The target is ribosome-recycling factor from Roseiflexus sp.

Target sequence: MVNDVLREAESRMKKATEALRNHLATIRTGRASPALVEHLHVEAYGATLPLNQLATITVPEPRLLVIQPFDANTVKAISKAIMNSELGITPTDDGRVIRLAIPQLTEARRKELTKLVRARVEESKIALRNIRREALEDLRDLEHEKMISEDEHRRAQEKLQELTDRFVRELDHIGATKEAEVMEI

Starting minibinder: MSEKEFQMFAKIIYMLRHSEDSPDKQLPLLTHLIGRLHNLGQAAKDPDDKARYKELHDRATAVYFEVAAQ

Every structure and outcome below comes from computational prediction, not from measurement.

## Position 8

Problem: Is Met8Lys, in the binder's first helix, worth making?

Solution: Probably, yes. A gain in binding is predicted. Methionine rests against the target's Asp141 and Glu145. Lysine is long enough to keep both contacts, and its positive tip adds a salt bridge to Glu145, which likely explains the gain. This candidate becomes the baseline, the design on which further substitutions are made.

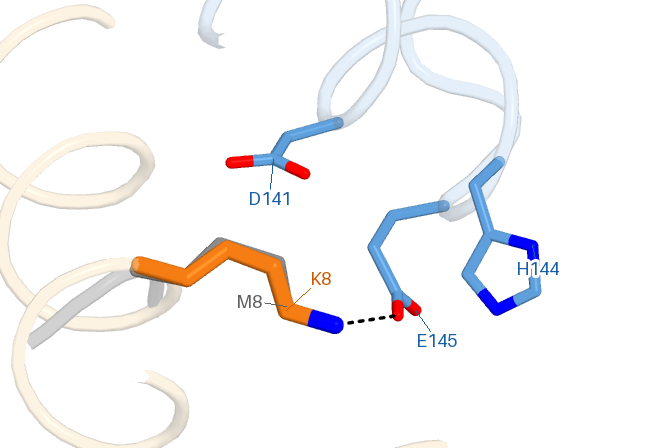
Met8Lys, with the old side chain gray, the new one orange, and target residues Asp141, His144 and Glu145 blue. In every panel, a dashed line is a polar contact in that particular model; only those that persist from model to model count as bonds in the text.

## Position 16

Problem: How does Leu16Tyr, also in the first helix, compare with the baseline?

Solution: Its predicted affinity falls far short. Leucine touches the target's Met1, whereas the tyrosine candidate cannot be placed reliably on the target. The larger, more polar ring may not fit there. Leu16 stays.

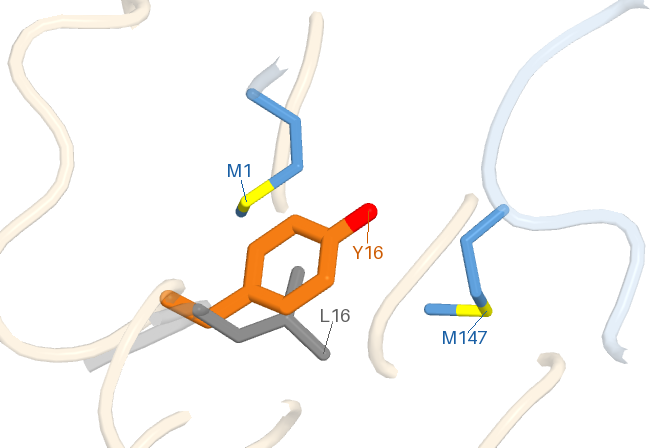
Leu16Tyr with target residues Met1 and Met147.

## Position 19

Problem: Does Ser19Arg, in the loop after the first helix, reduce the binder's affinity?

Solution: Yes, a reduction is predicted. Serine hydrogen-bonds to the target's Asp4, but arginine finds no lasting partner despite its complementary charge. The binder's Asp21 also loses its hydrogen bond to the backbone of target Met1, suggesting that the small serine helps seat the loop. Ser19 stays.

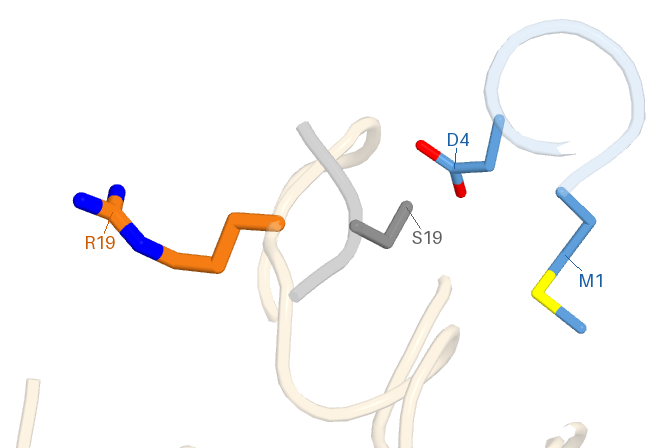
Ser19Arg with target residues Met1 and Asp4.

## Position 8 again

Problem: Would Lys8Asn be worthwhile for the binder?

Solution: Probably not; binding is predicted to fall sharply, and no dependable complex emerges. Short and neutral, asparagine presumably supplies neither the reach that methionine and lysine share nor lysine's charge pairing with target Glu145. Lys8 stays.

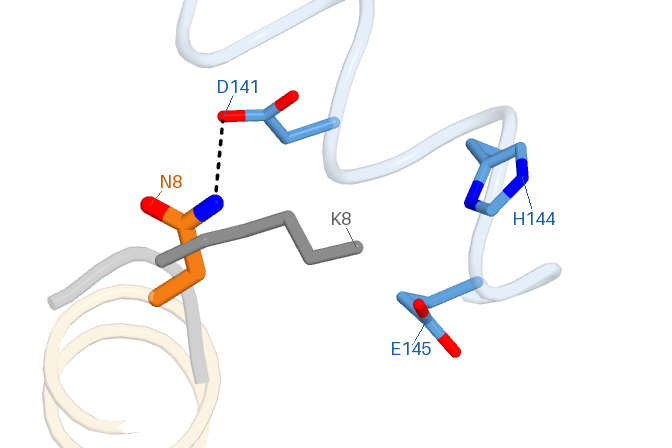
Lys8Asn with target residues Asp141, His144 and Glu145.

## Positions 19, 29 and 36

Problem: How does Ser19Gly + Leu29Ile + Arg36Ala fare against the baseline?

Solution: It is predicted to bind far more weakly, and its placement is uncertain. In the baseline, Ser19 bonds to target Asp4, while in the binder's second helix Leu29 meets target Met147 and Arg36 pairs with target Glu145. All are altered together, so no single substitution can be blamed. None is kept.

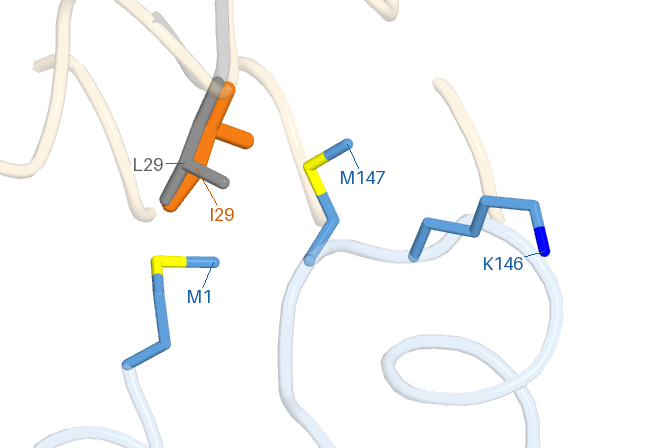
Leu29Ile, overlaid on the baseline's pose, with target residues Met1, Lys146 and Met147.

## Position 4

Problem: Does Lys4Gln, early in the binder's first helix, weaken binding?

Solution: No, predicted affinity stays about the same. Glutamine gives up lysine's salt bridge to target Glu137 and makes no steady contact in its place, so that bridge seems to contribute little. The baseline keeps Lys4.

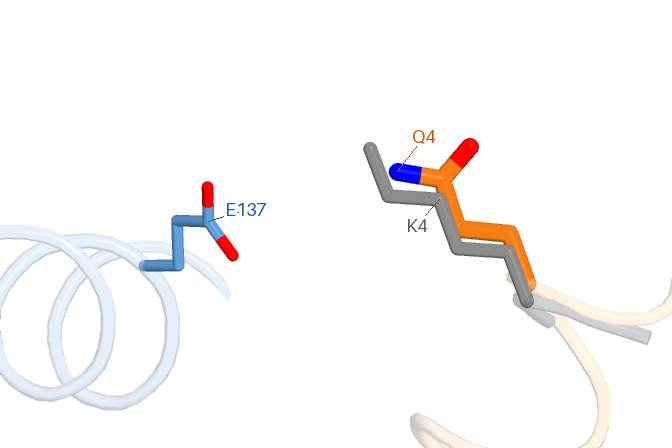
Lys4Gln with target residue Glu137.

## Positions 4, 20 and 29

Problem: Is Lys4Arg + Glu20Arg + Leu29Glu worth adopting?

Solution: Probably not; a large drop in binding is predicted. The binder's Arg4 has no steady partner, and in the loop Arg20 replaces a salt bridge to target Arg7 with a like-charge encounter, though it gains a backbone hydrogen bond to target Asp4. Binder Glu29 contacts target Met1 instead of Met147, which also loses the binder's Ile12 while gaining its Leu33. Repulsion and a charge amid nonpolar side chains may both contribute. The baseline stands.

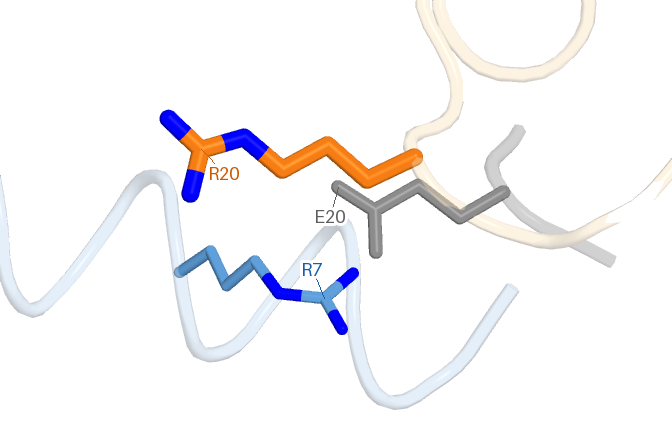
Glu20Arg with target residue Arg7.

## Position 11

Problem: How does Lys11Arg, in the binder's first helix, compare in affinity?

Solution: It is predicted to outperform the baseline. Lysine lies against target Asp138 and forms a salt bridge with it. Arginine does the same and also bridges to target Glu8, its broad charged group apparently suiting the paired acids. Elsewhere, binder Glu20 gains a backbone hydrogen bond to target Asp4, while binder Lys4 and Met15 release target Glu137 and Met1, respectively. Arg11 joins the baseline.

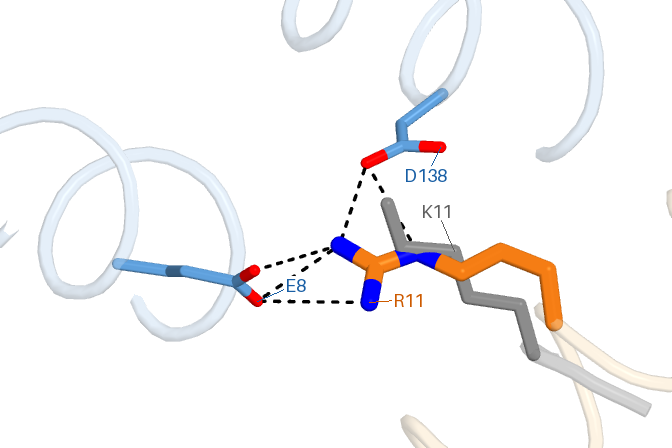
Lys11Arg with target residues Glu8 and Asp138.

## Position 20

Problem: Does Glu20Lys, a charge reversal in the binder's loop, lower affinity?

Solution: No, predicted binding is essentially unchanged. The salt bridge to target Arg7 disappears, but lysine still lies along that residue and keeps the backbone hydrogen bond to target Asp4. Binder Met15 also regains target Met1. Charge here seems to matter little, and the baseline keeps Glu20.

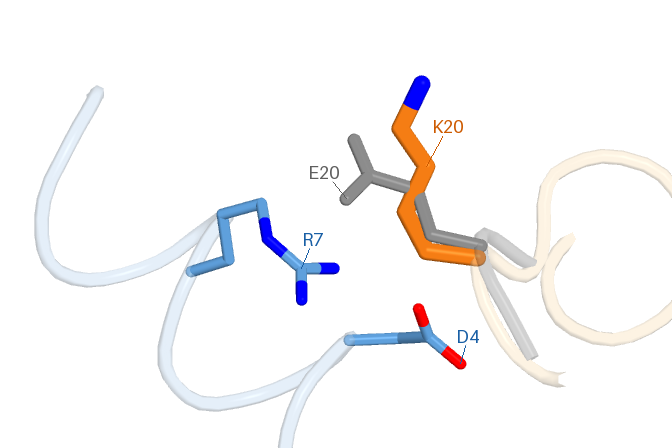
Glu20Lys with target residues Asp4 and Arg7.

## Positions 15, 20 and 38

Problem: Is there anything to gain from Met15Leu + Glu20Lys + His38Tyr?

Solution: Probably, yes. Tighter binding is predicted. In the binder's first helix, Met15 touches target Asp138 and Leu142, whereas leucine nestles among the target's nonpolar Met1, Val5 and Leu142. Binder Lys20 again gives up the bridge to target Arg7, and position 38, in the second helix, has no steady target contact before or after. Better hydrophobic packing is a plausible cause, but no candidate isolates the leucine. All three substitutions enter the baseline.

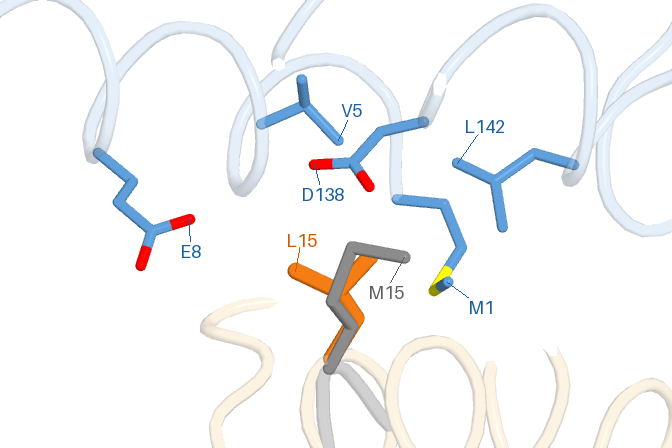
Met15Leu with target residues Met1, Val5, Glu8, Asp138 and Leu142.

## Position 23

Problem: Where does Pro23Asn stand relative to the baseline?

Solution: It matches it closely in predicted affinity. At this spot, early in the binder's second helix, neither residue makes lasting contact with the target, which fits the lack of effect. Pro23 stays.

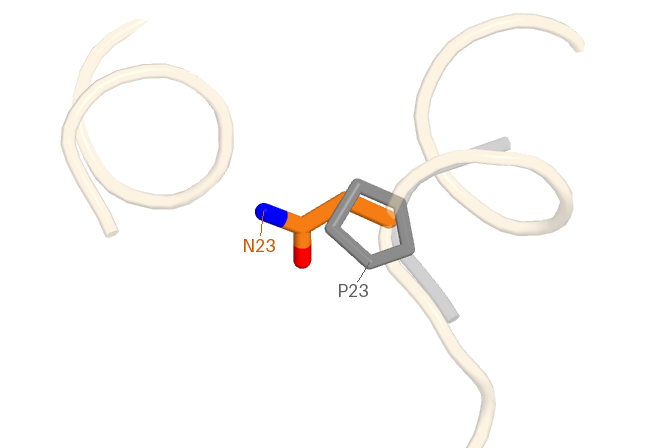
Pro23Asn, with no target residue near enough to draw.

## Position 9

Problem: Does Phe9Asn, in the first helix, cost the binder affinity?

Solution: Yes, weaker binding is predicted. The phenylalanine ring leans on target Glu145, a contact that the smaller asparagine does not maintain. Binder Leu29 also loses touch with target Met1. Even a glutamate has a hydrocarbon stem, and covering it appears useful. Phe9 stays.

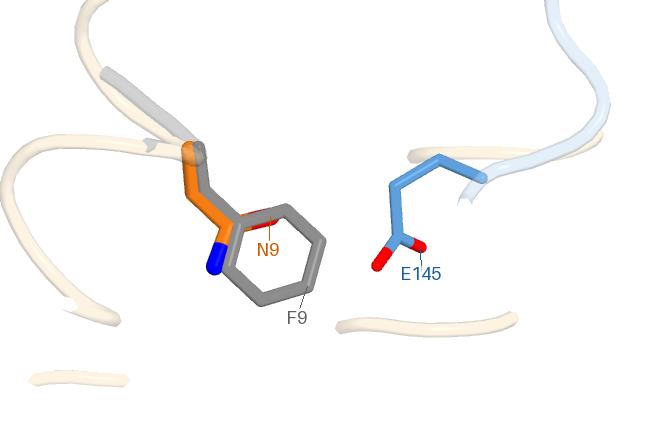
Phe9Asn with target residue Glu145.

## Positions 8, 14 and 29

Problem: Should the binder take on Lys8Gln + Tyr14Arg + Leu29Pro?

Solution: Probably not; predicted binding drops steeply, with no trustworthy arrangement to inspect. In the baseline, Lys8 pairs with target Glu145, Tyr14 in the first helix only grazes target Glu8, and Leu29 touches target Met1 and Met147. Glutamine removes a charge and proline may distort the second helix, but the effects cannot be separated. None is kept.

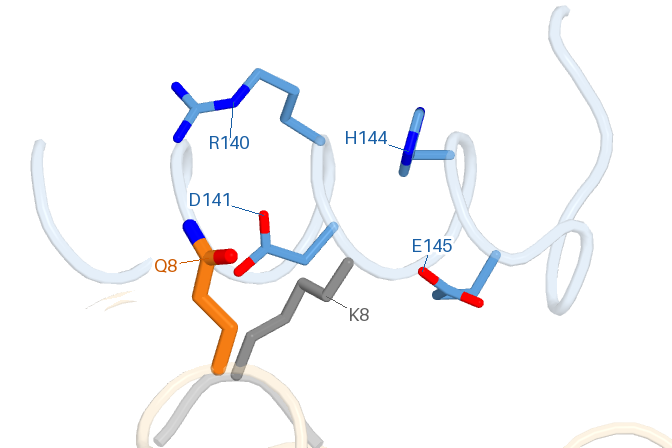
Lys8Gln with target residues Arg140, Asp141, His144 and Glu145.

## Position 32

Problem: How does His32Gln, in the binder's second helix, compare with the baseline?

Solution: The two are predicted to bind about equally. Histidine hydrogen-bonds to the backbone of target Glu145 and rests against Lys146 and Met147 in the adjoining loop. Glutamine keeps that bond and the Met147 contact, and trades packing against Lys146 for a bond to its backbone, apparently an even exchange. His32 stays.

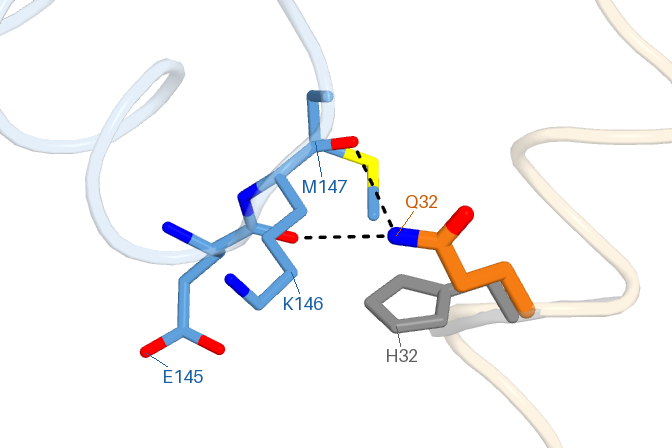
His32Gln with target residues Glu145, Lys146 and Met147.

## Positions 11, 16 and 36

Problem: Does Arg11Lys + Leu16Phe + Arg36Met reduce affinity?

Solution: Yes, the predicted reduction is large. Lysine retains the bridges to target Glu8 and Asp138, and phenylalanine reaches target Met147 as well as Met1, but methionine loses arginine's salt bridge to target Glu145. The binder's Ile12, Leu29 and His32 also lose their links to target Met147, Met1 and the Glu145 backbone, respectively. The missing bridge and crowding by the ring are both possible causes. The baseline stands.

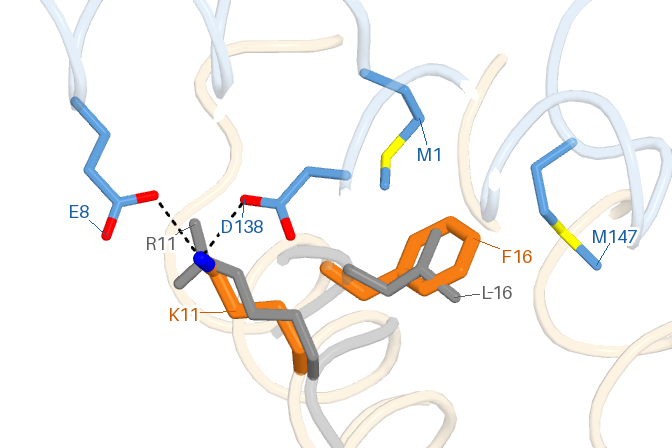
Arg11Lys + Leu16Phe with target residues Met1, Glu8, Asp138 and Met147.

## Positions 8, 11 and 20

Problem: Is it worth restoring starting residues with Lys8Met + Arg11Lys + Lys20Glu?

Solution: Probably not; much weaker binding is expected. Methionine forfeits the salt bridge to target Glu145, glutamate recovers the one to target Arg7, and binder Leu29 parts from target Met1. The result agrees with the single substitutions at positions 8 and 11. However, binder Lys11 here bridges both target Glu8 and Asp138, so contacts alone do not explain arginine's earlier advantage. None is kept.

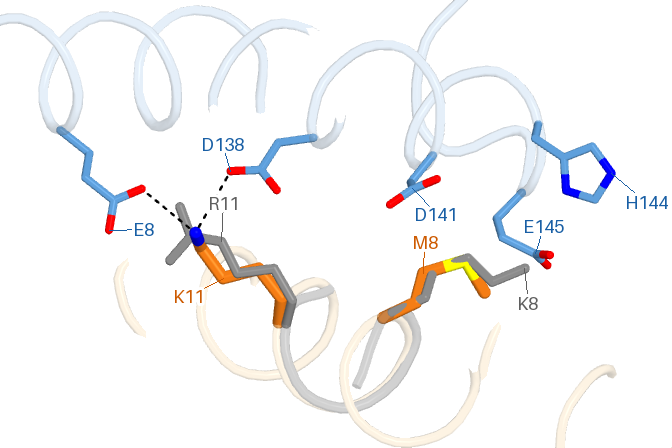
Lys8Met + Arg11Lys with target residues Glu8, Asp138, Asp141, His144 and Glu145.

## Position 15

Problem: How does a binder carrying Leu15Arg compare with the baseline?

Solution: It falls far short in predicted affinity. Arginine still touches target Met1 and Val5 and adds salt bridges to target Glu8 and Asp138, but abandons target Leu142. Binder Arg11 and Leu29 lose their packing against target Asp138 and Met1, respectively, although binder Arg36 gains some against target Glu145. The new bridges seemingly cannot repay the cost of putting a charge in a hydrophobic patch. Leu15 stays.

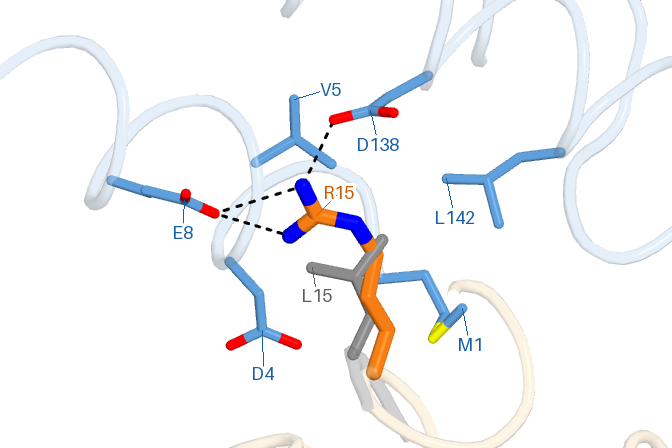
Leu15Arg with target residues Met1, Asp4, Val5, Glu8, Asp138 and Leu142.

## Position 32 again

Problem: Does His32Met weaken the binder's hold on the target?

Solution: No, predicted affinity is left about as it is. Methionine touches only target Lys146, dropping the contacts with target Met147 and the Glu145 backbone, and binder Leu29 loses target Met1. The contacts do not explain why this costs so little. His32 stays.

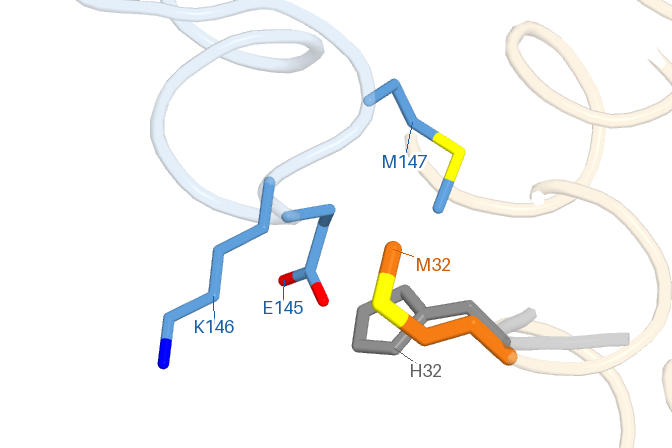
His32Met with target residues Glu145, Lys146 and Met147.

## What the target wants

The best design carries Met8Lys + Lys11Arg + Met15Leu + Glu20Lys + His38Tyr and is predicted to bind far better than the starting minibinder.

Final sequence: MSEKEFQKFARIIYLLRHSKDSPDKQLPLLTHLIGRLYNLGQAAKDPDDKARYKELHDRATAVYFEVAAQ

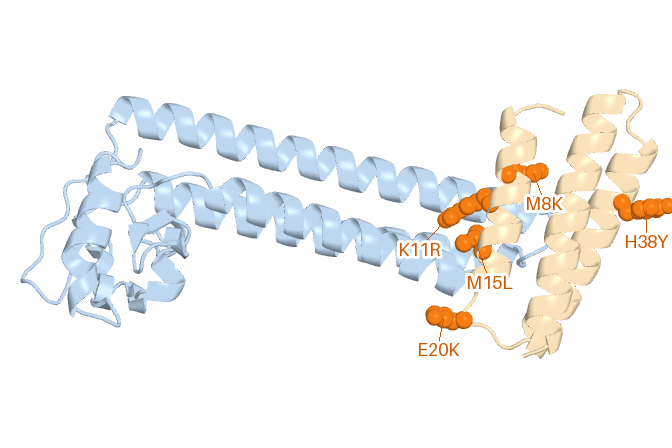
The final complex, with the target pale blue, the binder pale orange, and side chains that differ from the start as orange spheres.

The predictions favor long, positive side chains facing the target's acids: binder Lys8 against Asp141 and Glu145, and binder Arg11 against Glu8 and Asp138. They also favor nonpolar cover for the target's Met1, Val5, Leu142 and Met147, supplied by the binder's Ile12, Leu15, Leu16, Leu29 and Leu33. Binder Phe9 is preferred beside target Glu145, and the small, hydrogen-bonding Ser19 beside target Asp4. The salt bridge from binder Arg36 may matter too, though it is never tested alone.

Binder positions 4, 20, 23 and 32 tolerate the single substitutions tried. The predictions disfavor asparagine at 8 or 9, arginine at 15 or 19, and tyrosine at 16, and every combination that replaces Leu29 fares poorly. Overall, they reward added salt bridges where the surrounding packing is largely preserved.